The target is a bacterial Sel1 repeat family protein, or possibly one domain of it, with this sequence: MTRQDFNHLERTAKKLIGDGNVVDAIKIYLFMSDGDASLDAGYLGERLGICYEQLGDLHAAKYWYGRAVEENPEVRLEAAQAYERLSNVGIDHLV

Its binding site is a mostly helical surface that mixes aromatic, aliphatic and charged side chains. The starting design is an 82-residue helical minibinder: SLFRKAARREIKKYLIYLSQWLHVEGVEDEAEIERARDELRREAERIKRESKTIEEFKQRIGAAAARIKDAAIKADRERKNQ

Predicted starting complex, target first:
């Protein structure tokens, strides 16, 4: 994926969230994260966590926040705080 | 071994991806989603036995997950068109 393609998809996803179309934004972020094990230094994991939390899917949200921290613990402080906020949410069953 | 540990991690990632992708594409039947996950588990075990490197495993498991996802979406859409 080119830098221009990434920026376009990111802008589209953010617009969809602003319009209330969180599910469609998740589709875009999942597409962007497919084949990118680093999740763009954890950025995409943080975005997916936020989206799923907005939908009320706390299991998916915690999973993605954890992935964001795993990829970039020094930068993804908001994801780390969100992960800890969801400390009572179990995610072992997702596999 | 390092290979088996890495492979298990990749399998978990794709099982979660598959469930979430089918859900956001509108596949609501949990039994359909679980059948797709079971197929991925079977393919993952075969690919694990056949792959010589973690890089080969990563490439093949990603392709298998994509095929299973696309097939499940197509079947769901065809069922809804009847």

The site includes target residues L30, F31, Y52, Y63 and W64, the charged K27, D34, R67, E70 and E71, and L94 and V95 at the end of the chain. All structures and binding effects described here come from computational prediction, and none has been measured. Each trial makes one or more replacements in the running best, initially the starting design, and is compared with it.

Trial 1. What does the replacement I16E, in the binder's first helix, do to the starting design?

Result: It underperforms in silico. I16 rests against target Y63, L94 and V95, and with glutamate there the binder has no reliable predicted placement. A likely reason is the cost of drawing a carboxylate out of water into a largely nonpolar patch. The starting design stays.

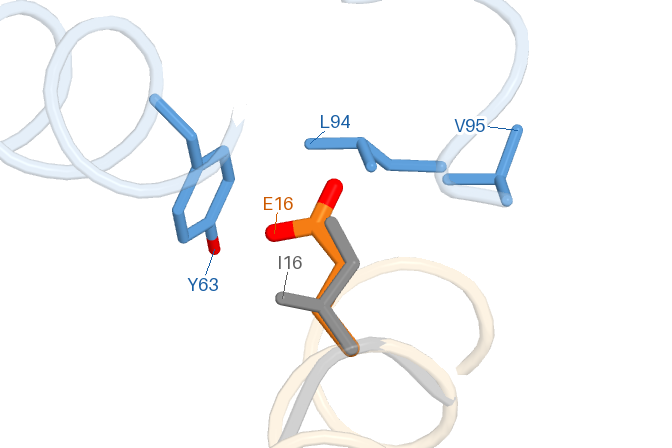
I16E is overlaid on the earlier design's pose near target Y63, L94 and V95, with the old side chain gray, the new one orange and target residues blue. Dashes in these pictures mark polar contacts in a single prediction; the discussion ignores those that don't recur across predictions.

Trial 2. How does K13F, also in the first helix, compare?

Result: The predicted gain is large. K13 only grazes target Y63 and R67, whereas F13 settles against S33, D34 and W64. Nearby, binder I16 now reaches target W64, and binder R9 and Y14 gain hydrogen bonds to the target's A37 backbone and D34, although binder V24 loses a backbone hydrogen bond to target K27. The ring probably fills space that lysine uses poorly, while removing a positive charge near R67. K13F is carried forward.

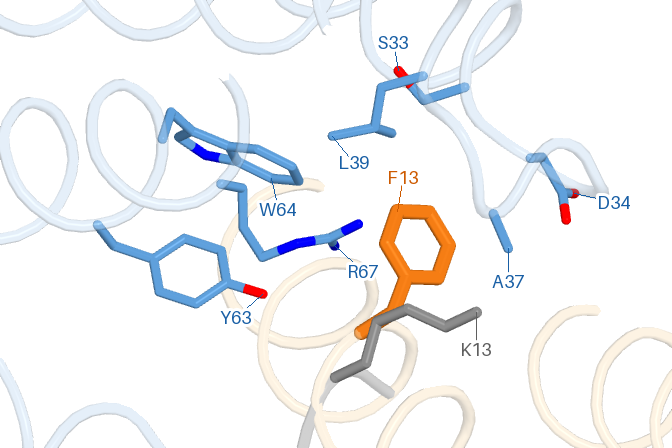
K13F is shown with target S33, D34, Y63, W64 and R67.

Trial 3. What follows from E10F, one helical turn earlier?

Result: There is a predicted loss. F10 lies against target A37, which E10 hardly reaches, and binder Q20 and K58 pick up contacts with target L30 and G35. However, target W64 loses both its packing with binder F13 and its hydrogen bond with Q20. The new contacts seem to come at the expense of more useful ones, and E10 stays.

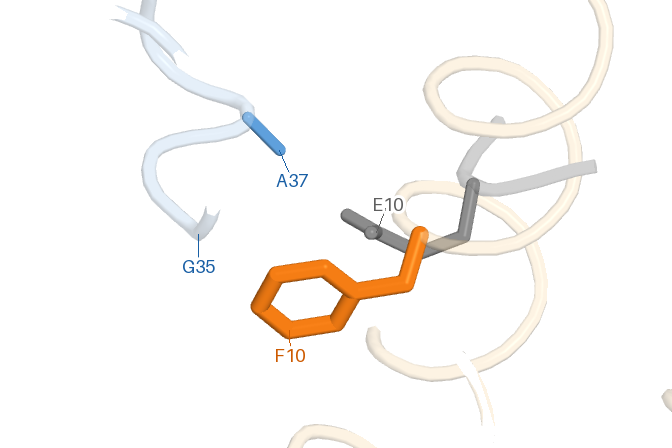
E10F appears beside target G35 and A37.

Trial 4. How does the design fare with F13D?

Result: It underperforms the running best in silico. D13 forms a hydrogen bond with target Y63 and a salt bridge with R67, but the ring's packing on target S33, D34 and W64 disappears, as does binder I16's contact with W64. Polar pairs must compete with water, and here they apparently do not repay the lost packing. F13 is kept.

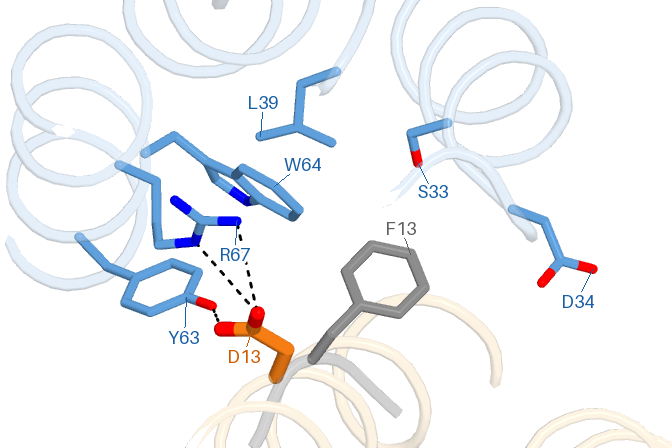
F13D is drawn among target S33, D34, Y63, W64 and R67.

Trial 5. What is the effect of R37F, in the binder's second helix?

Result: A large loss is predicted. Binder R37 donates a hydrogen bond to the backbone of target L94, which phenylalanine cannot do, and the variant cannot be placed with confidence. A long, positive side chain may suit the target's chain end better than a rigid ring. R37 remains.

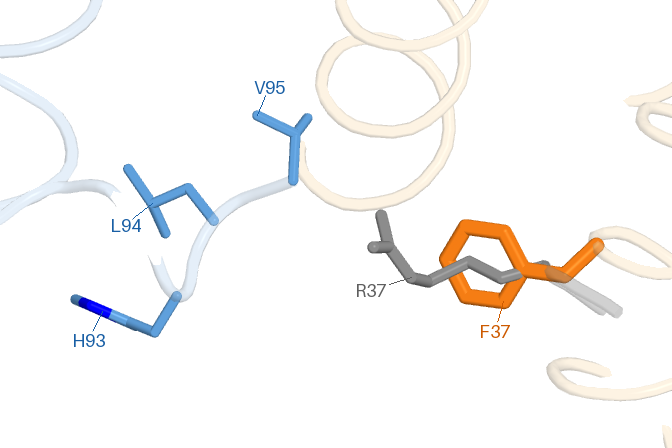
R37F is shown near target H93, L94 and V95.

Trial 6. What happens when K12M and Q20N in the first helix are combined with R41K in the second?

Result: The combination underperforms by a wide margin in silico. In the running best, K12 leans on target V95, Q20 packs against and hydrogen-bonds to target Y52 and W64, and R41 just brushes V95. The variant yields no dependable complex. Asparagine may be too short to do glutamine's job, but no single replacement can be blamed, and none is kept.

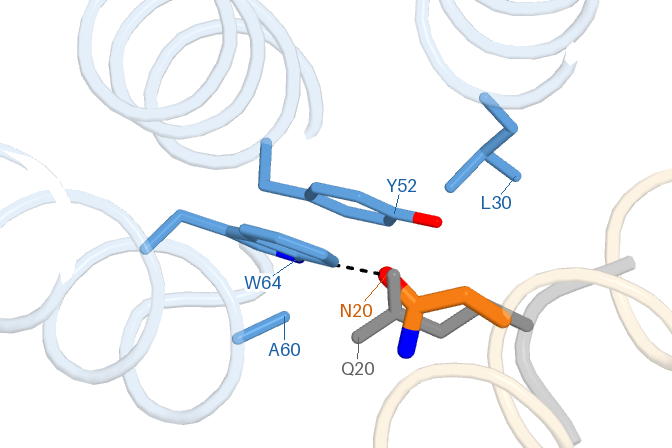
Q20N is pictured with target L30, Y52, A60 and W64.

Trial 7. What does Y17R, in the first helix, bring?

Result: It brings a large predicted loss. Like tyrosine, R17 lies against target L30 and D34, and it adds hydrogen bonds to S33 and the L30 backbone, plus a salt bridge with D34. Meanwhile, binder F13 loses its packing on D34, and binder Y14 its hydrogen bond to it. The contacts alone do not explain so large a drop, though a flat ring may fit this surface better. Y17 stays.

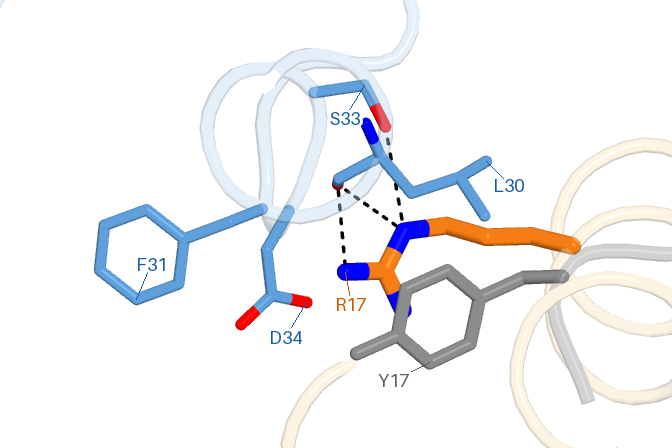
Y17R is displayed with target L30, F31, S33 and D34.

Trial 8. How does R9G, early in the first helix, affect the design?

Result: Predicted binding is about unchanged. R9 hydrogen-bonds to the target's A37 backbone and pairs with E71, but it also sits near the like charge of target R67. Glycine makes no lasting contact. Attraction and repulsion may roughly cancel, or these contacts may simply be worth little. The running best keeps R9.

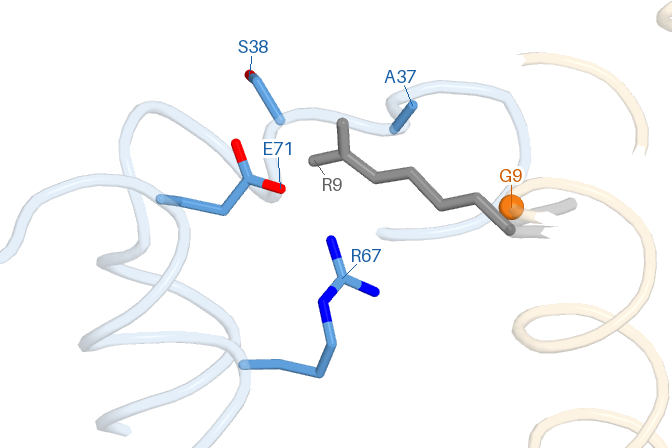
R9G is shown alongside target A37, S38, R67 and E71.

Trial 9. What comes of making F13K, Y14K and I16A together in the first helix?

Result: The predicted loss is large. The original side chains cover much of the site: F13 meets target S33, D34 and W64, Y14 hydrogen-bonds to D34 and the G35 backbone, and I16 touches Y63, W64, L94 and V95. Without them, the binder's position is uncertain. Removing so much nonpolar surface is a plausible cause, though each replacement's share is unknown. All are dropped.

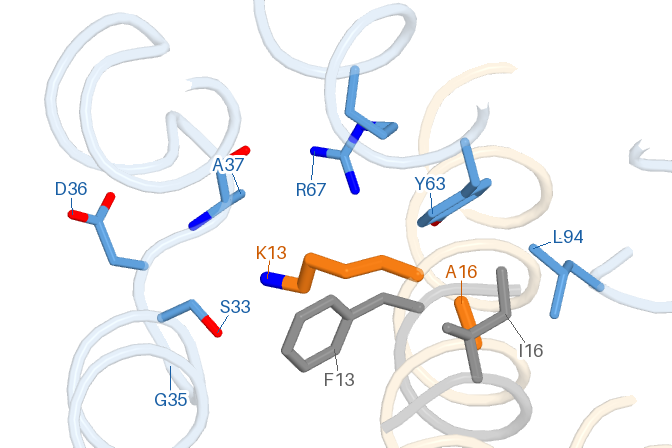
F13K and I16A appear with target S33, G35, Y63, R67 and L94.

Trial 10. How does Q20R, in the first helix, perform?

Result: It underperforms heavily in silico. The glutamine amide hydrogen-bonds to target Y52 and W64 while lying against their rings, and no convincing arrangement emerges with arginine. Arginine is longer, is charged and cannot accept hydrogen bonds through its side chain, any of which could spoil the fit. Q20 is retained.

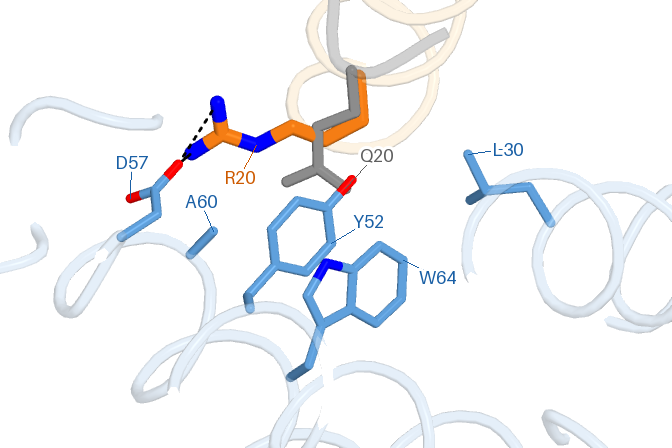
Q20R is drawn with target L30, Y52, D57, A60 and W64.

Trial 11. What does L15I, an exchange of isomers in the first helix, do?

Result: It gives a predicted loss. L15 has no consistent contact with the target, while I15 reaches target V95, so the contacts do not account for the outcome. One possibility is that isoleucine, which branches close to the backbone, sits less comfortably in the helix. L15 stays.

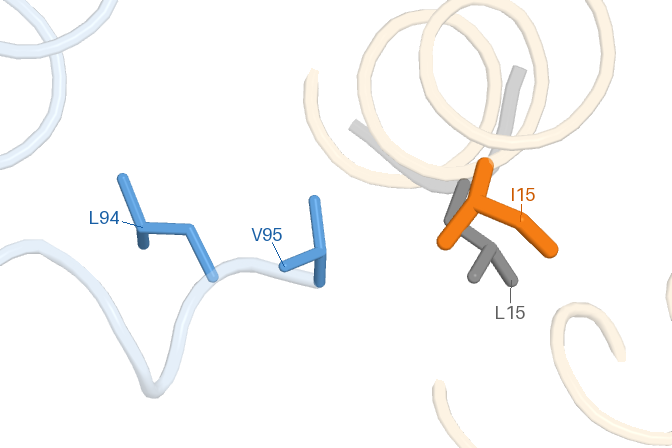
L15I is seen next to target L94 and V95.

Trial 12. What is the outcome of V24R, late in the first helix?

Result: The variant suffers a large predicted loss. V24 nestles against target V23 and K27, and the arginine variant has no trustworthy modelled position. A bulky positive side chain probably crowds this spot and is repelled by K27. V24 is kept.

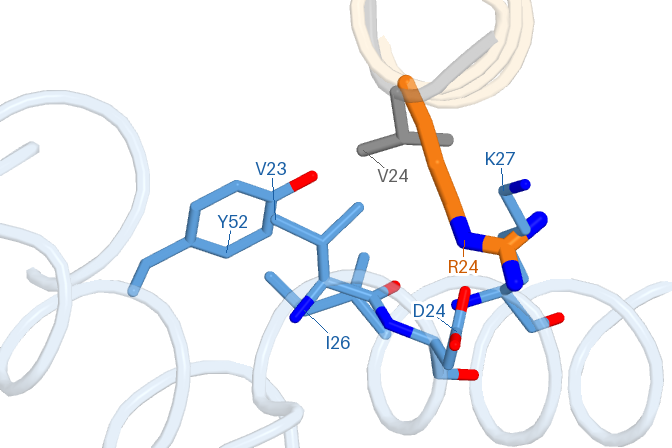
V24R is overlaid on the earlier design's pose, with target V23, D24, I26, K27 and Y52.

Trial 13. How do R9K, W21R and V24L, all in the first helix, fare together?

Result: They underperform greatly in silico. K9 keeps the salt bridge with target E71, and L24 lies against target I26 and K27. R21, however, only skims target K27, L30 and F31, which tryptophan covers, and binder E25 loses its salt bridge with K27. Losing the broad indole ring is the likeliest explanation, but this trial does not isolate it. The running best is unchanged.

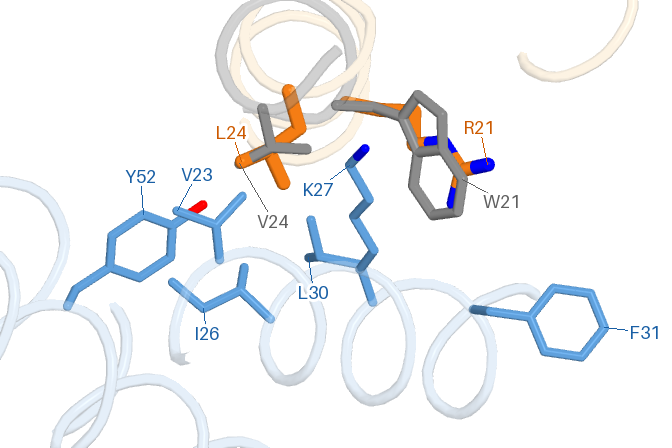
V24L and W21R are shown with target V23, I26, K27, L30 and F31.

Trial 14. How do R9K, Y14N and I16F, in the same helix, fare together?

Result: They outperform the running best in silico. F16 keeps isoleucine's contacts with target Y63, W64 and L94 and trades V95 for A60. K9 pairs with target E70, while N14 gives up tyrosine's contacts with D34 and G35. The neighbours adjust: binder E10 forms a salt bridge with target R67, F13 shifts from S33 and D34 to R67, and Y17 leaves D34 and hydrogen-bonds to S33. The gain belongs to the set, and all three are carried forward.

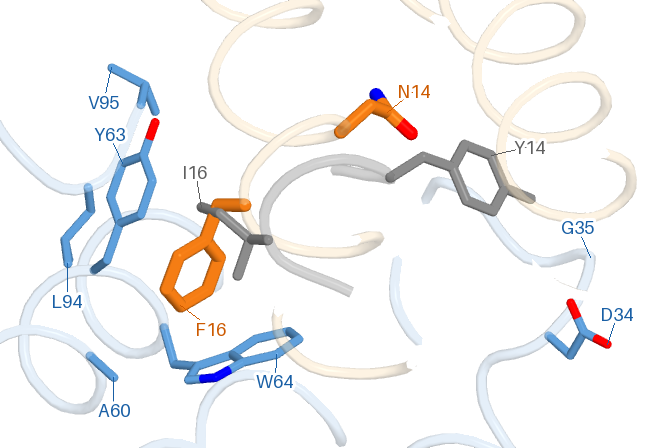
I16F and Y14N are pictured with target D34, G35, A60, Y63, W64 and L94.

Trial 15. What happens when F16I restores isoleucine, with K9 and N14 still in place?

Result: A large predicted loss follows. Without the ring against target A60, Y63, W64 and L94, the complex is no longer modelled with confidence. This isolates F16 as important in the present design. Isoleucine does support a defined interface alongside R9 and Y14, so the need for the larger side chain appears to depend on its neighbours. F16 stays.

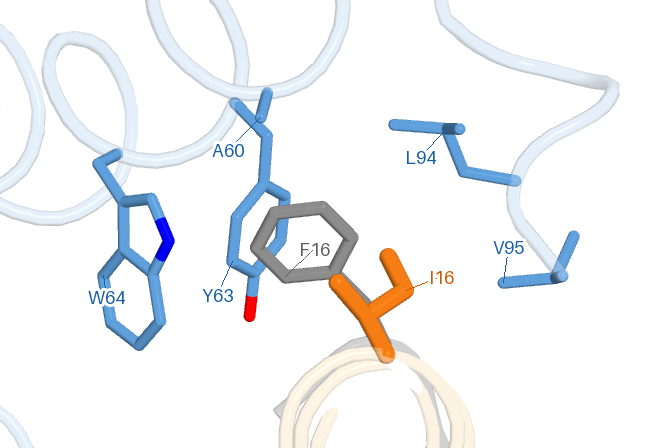
F16I is drawn among target A60, Y63, W64, L94 and V95.

Trial 16. What does A66K, in the binder's third helix, do?

Result: It produces a predicted gain. Alanine scarcely reaches target D34, whereas lysine lies along it and forms a salt bridge. Binder Q20 loses its hydrogen bond to target Y52, but giving the acidic loop residue a positive partner apparently outweighs that. A66K joins the running best.

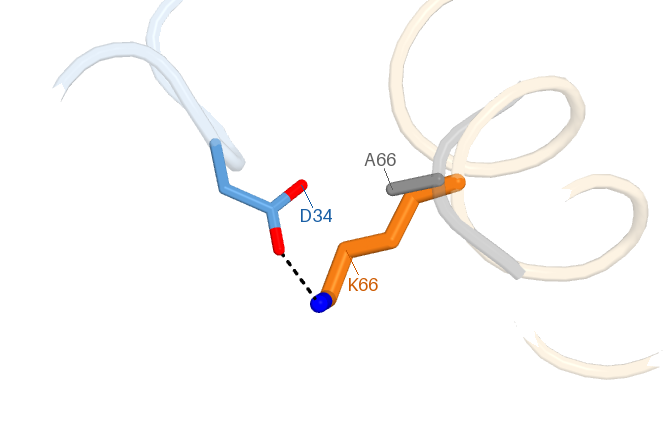
A66K is shown with target D34.

Trial 17. How does K58F, also in the third helix, compare?

Result: It underperforms sharply in silico. Binder K58 has only a glancing contact with target E71, yet the variant has no reliable placement. That contact explains little. Lysine may contribute longer-range attraction or help the binder keep its shape, and it is retained.

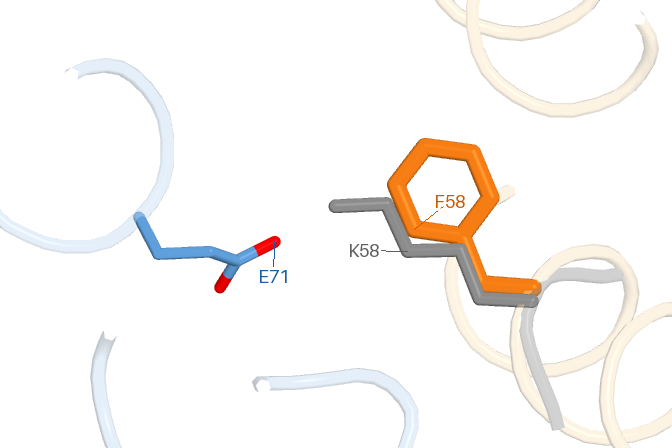
K58F is overlaid on the earlier design's pose beside target E71.

Trial 18. What is the effect of Y17V, in the first helix?

Result: The effect is a large predicted loss. Valine still touches target W64 but cannot make tyrosine's hydrogen bond to S33. Binder Q20 regains its bond to target Y52, yet Q20, W21 and V24 lose packing on target W64, D34 and L30, respectively. Together with Y17R, this suggests that the position needs tyrosine's particular shape, a broad ring with a polar tip. Y17 remains.

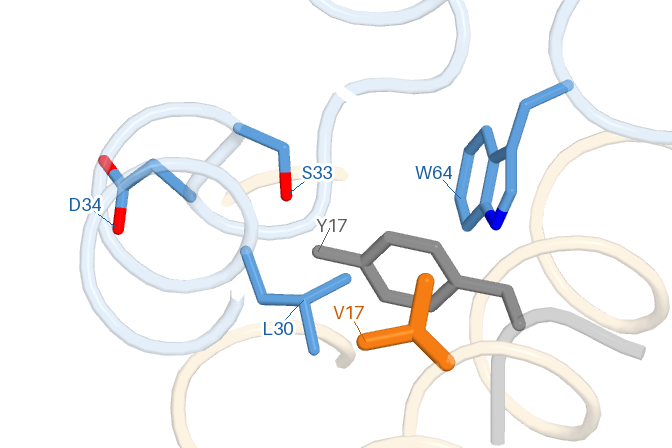
Y17V appears with target L30, S33, D34 and W64.

Trial 19. How does the design respond to F16P, within the first helix?

Result: It underperforms by a large margin in silico. Proline keeps contact with target Y63 and L94 but not A60 or W64. Binder E10 loses its salt bridge with target R67, and Y17 moves its hydrogen bond from target S33 to the L30 backbone. Proline probably both underfills the patch and distorts the helix, and a new salt bridge from binder E25 to target K27 does not compensate. F16 is kept.

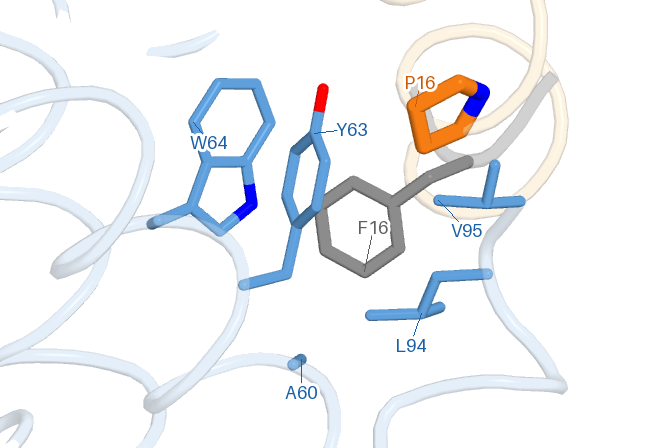
F16P is displayed with target A60, Y63, W64, L94 and V95.

The best design overall comes from trial 16 and carries R9K, K13F, Y14N, I16F and A66K. It far outperforms the start in silico, and its interface is predicted with confidence. Its sequence is: SLFRKAARKEIKFNLFYLSQWLHVEGVEDEAEIERARDELRREAERIKRESKTIEEFKQRIGAAAKRIKDAAIKADRERKNQ

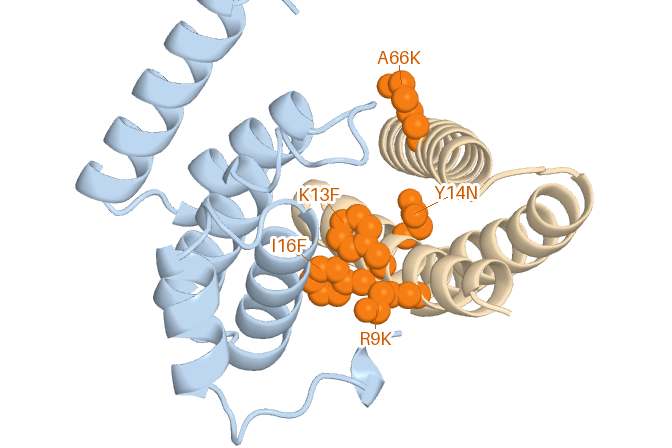
The whole final complex is shown with the target pale blue, the binder pale orange and the side chains that differ from the start as orange spheres.

Against this target, the predictions favor a helix that gathers aromatic side chains around target W64. Binder F13 covers target L39, Y63, W64 and R67, F16 covers A60, Y63, W64 and L94, and Y17 touches W64 while hydrogen-bonding to S33. Further along, they favor a neutral glutamine at binder position 20 against target Y52 and W64, and a compact nonpolar residue at 24 against I26, K27 and L30. Binder W21 over target L30 and F31 probably helps too, although it is changed only in combination.

Around this core, the predictions favor positive side chains: binder K66, which joins K69 in pairing with target D34, binder R37 by the target's chain end, and binder K58, for less evident reasons. Binder K9 and E10 pair with target E70 and R67, though position 9 appears tolerant. The predictions disfavor charges at binder positions 13, 16, 17, 20 and 24, smaller side chains at 16 and 17, proline at 16, and phenylalanine at 10, 37 or 58. They also argue against giving up aromatic packing at the centre of the site for extra hydrogen bonds or salt bridges.